Client: How does a nanobody grip a site that mixes aromatic rings, charged side chains and exposed backbone? My target is a GntR family transcriptional regulator from Actinomycetes.

Target: MPTTAQETQPGRPLREEVRDALRNRIFEGHYAPGTRLIERDLANEFNVSRLPVREALRMLRQEGLVTERATRGSVVAALSEKDVRDLFDVRESLEVLACRLAAERATPADLRRLAGLLDEASAALARGALREAQRANSEFHDTVGQIADNDFLRSALEPLQGRMHWLFRHATDLPELIQEHRELFEAIASGDPDRAAARSAQHISKYRSQFPATGTAPSQGTP

Starting nanobody: EVQLVESGGGLVQPGRSLTLSCAASGYFVRLATMGWYRQAPGKQRELVAAILDEETKYADSVKGRFTISRDNAKNSIYLQMNSLRPEDTALYYCALSRILDIDLGEEDYDYWGQGTQVTVSS

Here is the predicted structure of the unmutated complex.
């Protein structure tokens, strides 16, 4: 496993290096949903021809992070109300399972790593280093998924991560999210899969409630 | 389905104020670029104001008089129009773009409301 974030790996195709760099910029919020990704500008920025950029954008489209518009080229995928609802539906199913499996499979080293990430997030928040706090908090989430040790689960969640990160950065009270993650950590550390699953479902339900149904459409069930 | 519903237009005397509202569905206004456009009789439709996250943009003709704002809980945007002039008379449209860029052209807005008429007359 590479020990460095953001360093390029020798021998990788340029399209993969460009794709990874663009993905990280989307995750970090440098390119928000709806932002235009112009091939010529990206080629100049990365000092490459347009071909590897075009291929990288196609790969990101397959990952769901980019969409294509006939008149505007590639755009970071915007989130509709339906996208947000669908994302929470999938997240609830898969993340509840991830937390259940993590409770079954966590080693003492895994638990120390999770606790350390929460401590990093809290410390960064106390210093006002919001990007650092968000990064550590996001890594907590990713680490739970890794502890779950289910390759199909990881493959199902991976194309959604950029959208999930962006959504939570814009909609989530970070101090409350870190506290929610501490309670989830305690449930995982208990080794009780049913407790971890229930806590995860409660956590997700709380964040879903920050995106209530919009009130102007002829939609059913809206107050 | 995406809908934008404007309200708050009407007949008003010069120098008075008016607040326009636009309620959105299908997208969260906090996750989109939102704009107010207007079209006076015989004129092309023009940007009045736009909002994206913490950024706002205004046409030069309305700076200092108009304020765009957002209410995330009601999924709505507003246009507070102060010191209205006869040249502000127009059909005012709410617009939403899935492209998150404060400097969009009209063609980059995906969804439009029906418009609400503002008439400033003595």
């Amino acid at each position: 496993m590479p020990t460095t974030a953001q360093e390029t790996q020798p021998g990788r195709p340029l399209r993969e290096e460009v794709r990874d760099a663009l993905r990280n910029r989307i995750f970090e919020g440098h390119y928000a949903p709806g932002t235009r990704l112009i091939e010529r500008d990206l080629a100049n920025e990365f000092n490459v021809s347009r071909l590897p950029v075009r291929e990288a954008l196609r790969m990101l489209r397959q990952e769901g992070l980019v969409t294509e518009r006939a008149t505007r080229g590639s755009v970071v995928a915007a989130l509709s109300e339906k996208d947000v609802r669908d994302l929470f539906d999938v997240r609830e199913s898969l993340e509840v399972l991830a937390c259940r499996l993590a409770a079954e499979r966590a080693t003492p080293a895994d638990l120390r790593r999770l606790a350390g990430l929460l401590d990093e997030a809290s410390a960064a928040l106390a210093r006002g280093a919001l990007r650092e706090a968000q990064r550590a908090n996001s890594e907590f989430h990713d680490t739970v998924g890794q502890i779950a040790d289910n390759d199909f689960l990881r493959s199902a969640l991976e194309p959604l991560q950029g959208r999930m990160h962006w959504l939570f950065r814009h909609a989530t009270d970070l101090p409350e999210l870190i506290q929610e993650h501490r309670e989830l950590f305690e449930a995982i550390a208990s080794g009780d899969p049913d407790r971890a699953a229930a806590r995860s479902a409660q956590h997700i339900s709380k964040y879903r409630s920050q995106f209530p149904a919009t009130g102007t459409a002829p939609s059913q069930g809206t107050p | 389905e995406v809908q934008l519903v404007e309200s708050g237009g009407g007949l008003v005397q010069p120098g008075r104020s008016l607040t326009l509202s636009c309620a959105a569905s299908g997208y969260f206004v906090r996750l989109a670029t939102m704009g107010w456009y207007r079209q006076a009789p015989g004129k092309q439709r023009e940007l009045v104001a736009a909002i994206l996250d913490e950024e706002t943009k205004y046409a030069d003709s309305v700076k200092g008089r108009f304020t765009i704002s957002r209410d995330n809980a009601k999924n709505s945007i507003y246009l507070q129009m102060n010191s209205l002039r006869p040249e502000d008379t127009a059909l005012y449209y709410c617009a939403l773009s899935r492209i998150l860029d404060i400097d969009l052209g009209e063609e980059d807005y995906d969804y439009w409301g029906q418009g609400t008429q503002v008439t400033v007359s003595s």

Consultant: It must pair polar groups while covering greasy ones. All structures and outcomes here are computed rather than measured, with each effect drawn from comparing predicted interfaces. Numbering is sequential along each chain, not by an antibody scheme.

Client: Suppose the binder's Arg30, in CDR1, changes to Met. What happens to binding?

Consultant: It is predicted to improve, making this the baseline. Arg30 hydrogen-bonds to the backbone of target Gln210 and touches target Phe211. Met keeps the latter contact, rests against target His170 and hydrogen-bonds to it through its own backbone. An uncharged, flexible chain probably suits these rings.

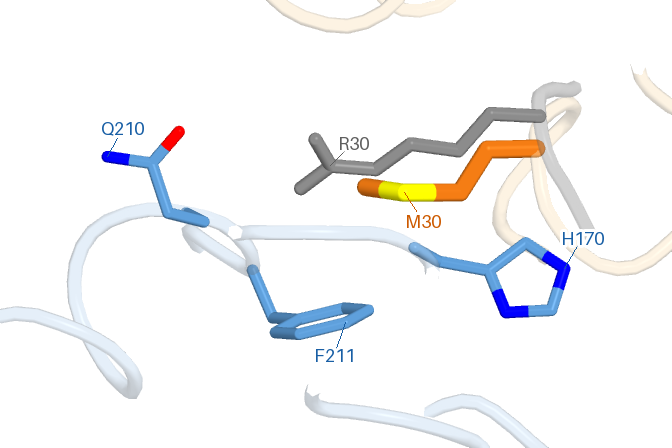
Arg30 to Met beside target His170, Gln210 and Phe211, with the old side chain gray, the new orange and target residues blue. Throughout, dashed lines are the polar contacts of just the one model drawn; the description keeps to bonds found in a majority of the models.

Client: Does Asp108 to Pro with Asp110 to Glu, in CDR3, strengthen binding?

Consultant: No, predicted binding gets far weaker. Glu110 preserves the salt bridge to target Arg69. Pro108 still touches target Arg72 but loses aspartate's salt bridge to it and hydrogen bond to target Thr71. Those losses are plausible causes, though neither edit is isolated.

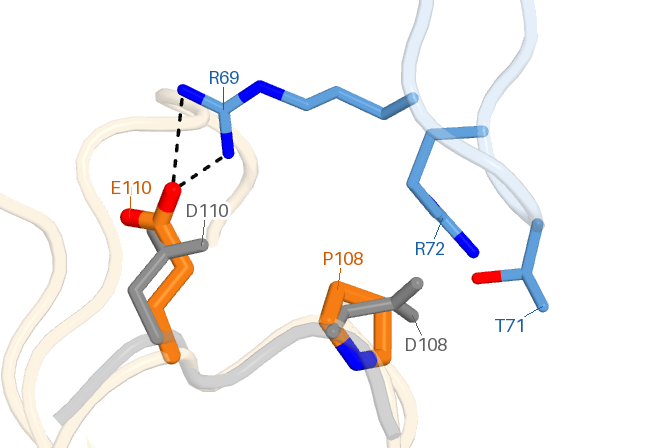
Asp108 to Pro and Asp110 to Glu, with target Arg69, Thr71 and Arg72.

Client: Would a variant with Phe28 to His in CDR1 and Asp101 to Ser in CDR3 outcompete the baseline?

Consultant: No, it is expected to lose. The smaller, more polar His28 gives up contact with target Val84, while Ser101 loses the salt bridge to target Arg72. Either could matter.

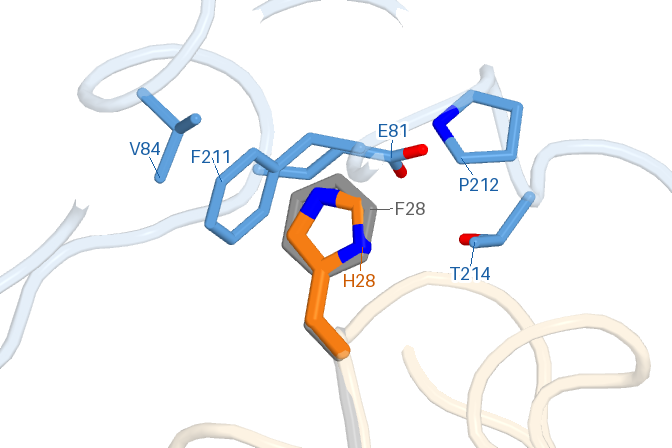
Phe28 to His, with target Glu81, Val84, Phe211 and Thr214.

Client: Suppose Phe28 to Leu comes with Arg98 to Leu in CDR3. What happens?

Consultant: Binding is predicted to weaken. Leu28 keeps target Phe211 and reaches Pro212, but leaves target Glu81, Val84 and Thr214. Leu98 still touches target Ala78 and removes a positive charge near target Arg69. Losing the broad ring may outweigh that relief.

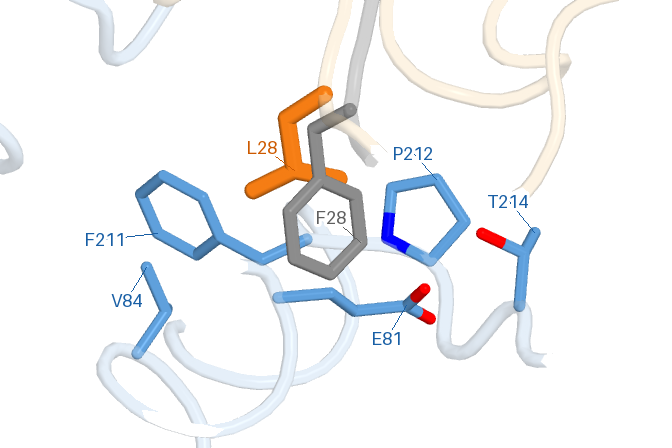
Phe28 to Leu, with target Glu81, Val84, Phe211, Pro212 and Thr214.

Client: Does Phe28 to Tyr with Ala32 to Asn, both in CDR1, strengthen binding?

Consultant: Yes, modelled binding strengthens, and both edits join the baseline. Tyr28 keeps the ring's contacts and adds hydrogen bonds to the backbone of target Phe211 and Pro212. Binder position 32 has no steady contact either way, so the hydroxyl is the likelier contributor, though that remains an inference.

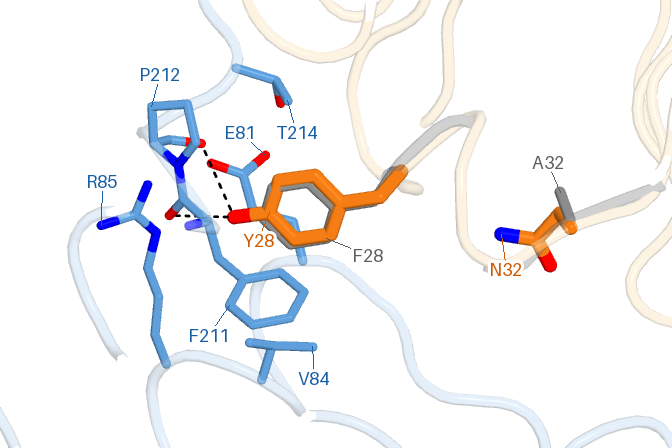
Phe28 to Tyr and Ala32 to Asn, with target Glu81, Val84, Phe211 and Pro212.

Client: Would the Asp101 to Trp variant outcompete the baseline?

Consultant: No, it is predicted to lose. In this baseline, Asp101 forms a salt bridge with target Arg36, whereas Trp finds no lasting partner. Binder Leu100 also leaves target Pro33. Charge appears more useful here than bulk.

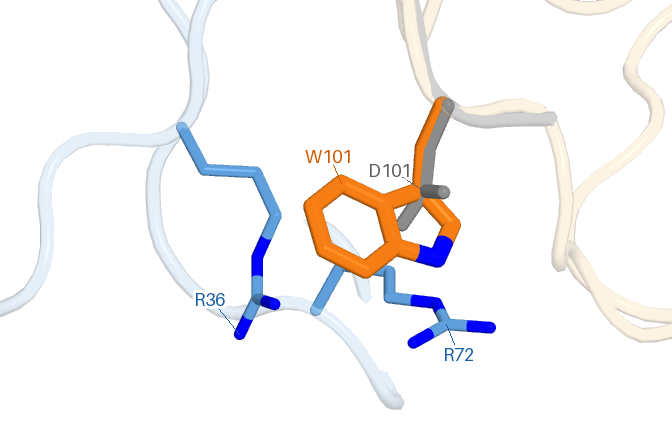
Asp101 to Trp, with target Arg36 and Arg72.

Client: Suppose the binder takes Leu31 to Phe in CDR1, plus Asp108 to Lys. What follows?

Consultant: Predicted binding is far weaker, with no reliable pose from which to read new contacts. Phe might crowd leucine's place among target Trp166, Leu167, His170 and Phe211, and Lys might repel target Arg72, aspartate's partner.

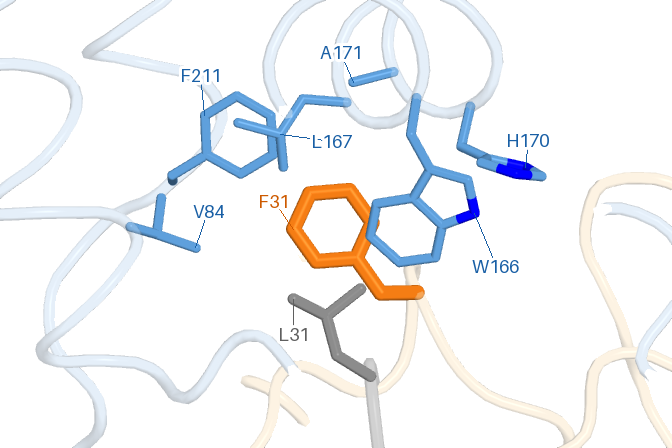
Leu31 to Phe, with target Trp166, Leu167, His170 and Phe211.

Client: Does Leu31 to Met alone strengthen binding?

Consultant: No, computed binding gets weaker. Met keeps leucine's partners and adds target Leu79, but binder Asp53 loses its hydrogen bond to target His170. That loss, or a better fit for branched leucine, may explain the result.

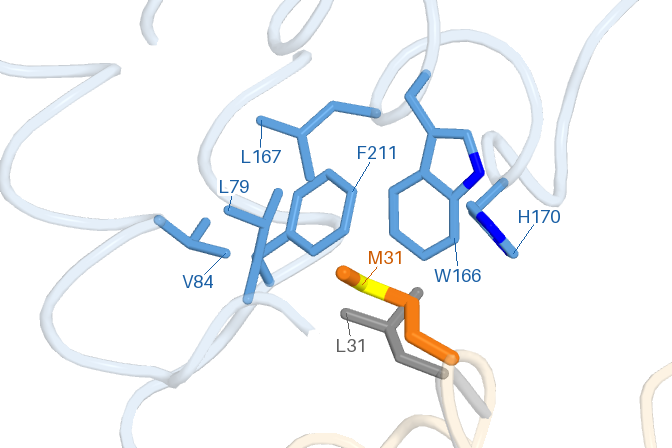
Leu31 to Met, with target Leu79, Trp166, Leu167, His170 and Phe211.

Client: Would a CDR3 variant with Arg98 to Gly and Leu100 to Arg outcompete the baseline?

Consultant: Yes, it is predicted to, and it becomes the baseline. Gly98 only grazes the target but removes the like charge near target Arg69. Arg100 keeps the backbone hydrogen bond with target Gly34, trades target Pro33 for Trp166 and hydrogen-bonds to target His170. The backbone of binder Asp103 also bonds to target Arg72. Reduced repulsion and new bonds may both help.

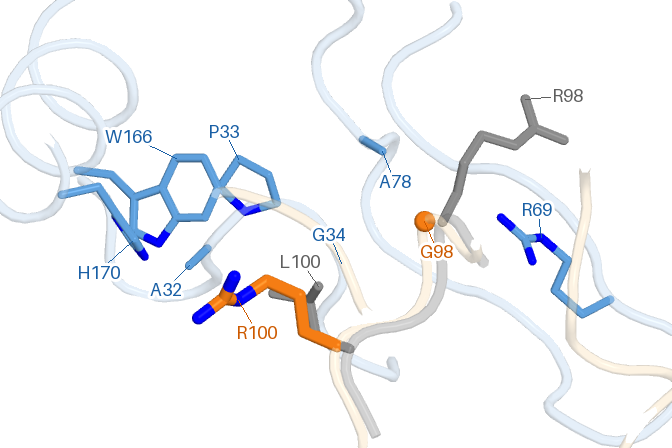
Leu100 to Arg and Arg98 to Gly, with target Gly34, Arg69, Trp166 and His170.

Client: Suppose CDR3 receives Ser97 to Glu and Leu104 to Glu. What happens to binding?

Consultant: It is expected to weaken greatly. The original residues merely brush target Arg69 and Arg72, respectively, and neither glutamate gains a salt bridge. The binder shifts, pairing its Asp53 with target Arg131 but separating its Ile99 from target Arg69 and its Arg100 from target Gly34. Acids apparently need precise placement, even near arginines.

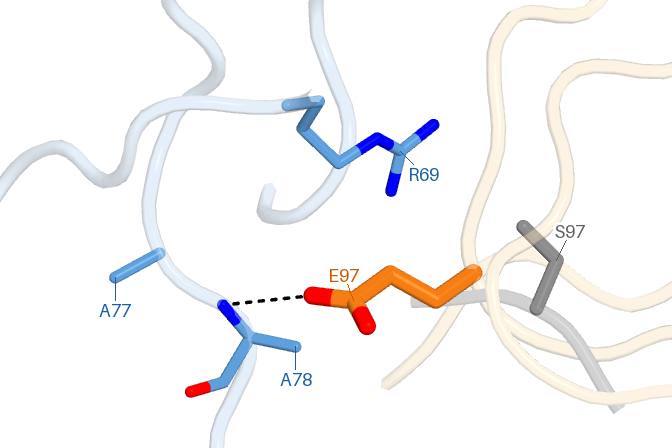
Ser97 to Glu, with target Arg69, Ala77 and Ala78.

Client: Does Leu31 to Trp, with Gly105 to Trp in CDR3, strengthen binding?

Consultant: No, predicted binding weakens. Trp31 adds target Val84 to leucine's contacts, but binder Tyr28 stops resting against target Pro212. Trp105, like glycine, hardly engages the target. The large ring at 31 may disturb Tyr28, though the edits' effects cannot be separated.

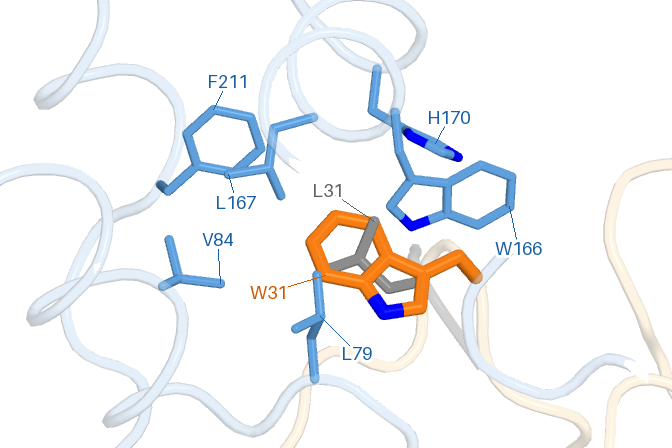
Leu31 to Trp, with target Val84, Trp166, Leu167, His170 and Phe211.

Client: Would the CDR1 variant Gly26 to Ala outcompete the baseline?

Consultant: No, it is predicted to lose heavily. Glycine's backbone hydrogen-bonds to target Glu81 and Thr214. With Ala those bonds vanish, the pose moves, and binder Tyr27 leaves target Leu79 and Ser80. The methyl group probably obstructs a close approach or a backbone shape that glycine allows.

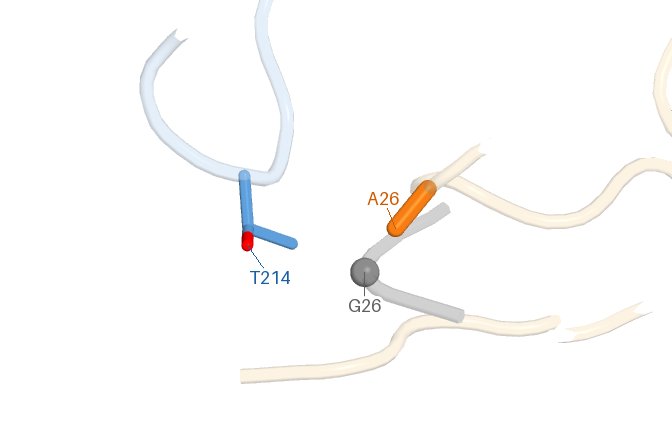
Gly26 to Ala near target Thr214, with the old binder laid onto the new pose.

Client: Suppose the binder undergoes Asn32 to Ala and Arg100 to Leu. What then?

Consultant: Modelled binding weakens. Leu100 holds on to target Gly34 and Trp166 but lacks the hydrogen bond to target His170, while position 32 loses only a glancing touch on target Ala78. This suggests that arginine's bond matters, without isolating it.

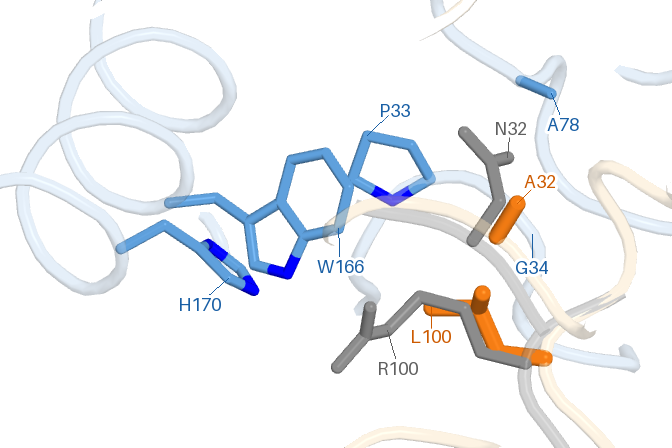
Arg100 to Leu and Asn32 to Ala, with target Gly34, Ala78, Trp166 and His170.

Client: Does Gly98 to Phe strengthen binding?

Consultant: No, predicted binding stays about the same, so the baseline keeps Gly. Phe settles against target Ala78, which glycine only skims. The position seems to tolerate bulk without benefiting from it.

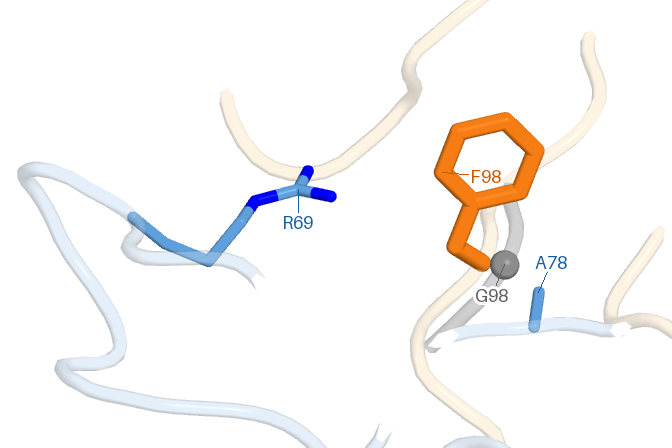
Gly98 to Phe, with target Arg69 and Ala78.

Client: Would a variant with Leu31 to Arg and Asp101 to Glu outcompete the baseline?

Consultant: No, it is expected to lose by a wide margin. Glu101 keeps the salt bridge to target Arg72 and adds one to target Arg36, but Arg31 loses all of leucine's contacts and the binder shifts. The largely nonpolar patch around position 31 probably accommodates charge poorly.

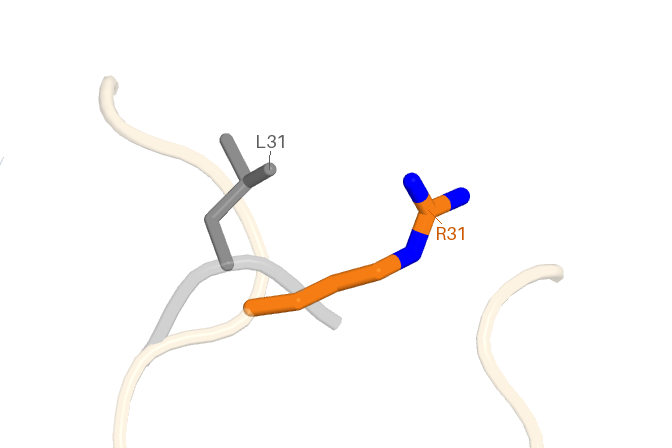
Leu31 to Arg, with the old binder laid onto the new pose.

Client: Which design comes out best overall?

Consultant: The one carrying Phe28 to Tyr, Arg30 to Met, Ala32 to Asn, Arg98 to Gly and Leu100 to Arg. It is predicted to bind far better than the start, with a confidently modelled interface.

Final nanobody: EVQLVESGGGLVQPGRSLTLSCAASGYYVMLNTMGWYRQAPGKQRELVAAILDEETKYADSVKGRFTISRDNAKNSIYLQMNSLRPEDTALYYCALSGIRDIDLGEEDYDYWGQGTQVTVSS

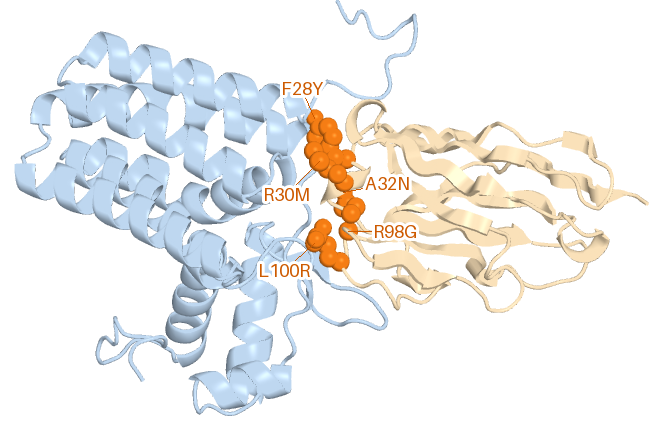
The final complex, with the target pale blue, the binder pale orange and side chains that differ from the start as orange spheres.

Client: What does this target want from a binder?

Consultant: In CDR1, the predictions favor Gly26 for backbone bonds to target Glu81 and Thr214, a hydrogen-bonding aromatic ring at 28, and nonpolar Met30 and Leu31 around target Phe211. In CDR3, they favor designs with an uncharged residue at 98, Arg100 reaching target His170, and acids at 101, 108 and 110 paired with target arginines.

They argue against enlarging Gly26, replacing Leu31, or removing the ring at 28 or the acids at 101 and 108. Adding acids at 97 and 104 together also fares poorly. The evidence is most direct at binder positions 26, 30, 31 and 101, where single edits change the outcome.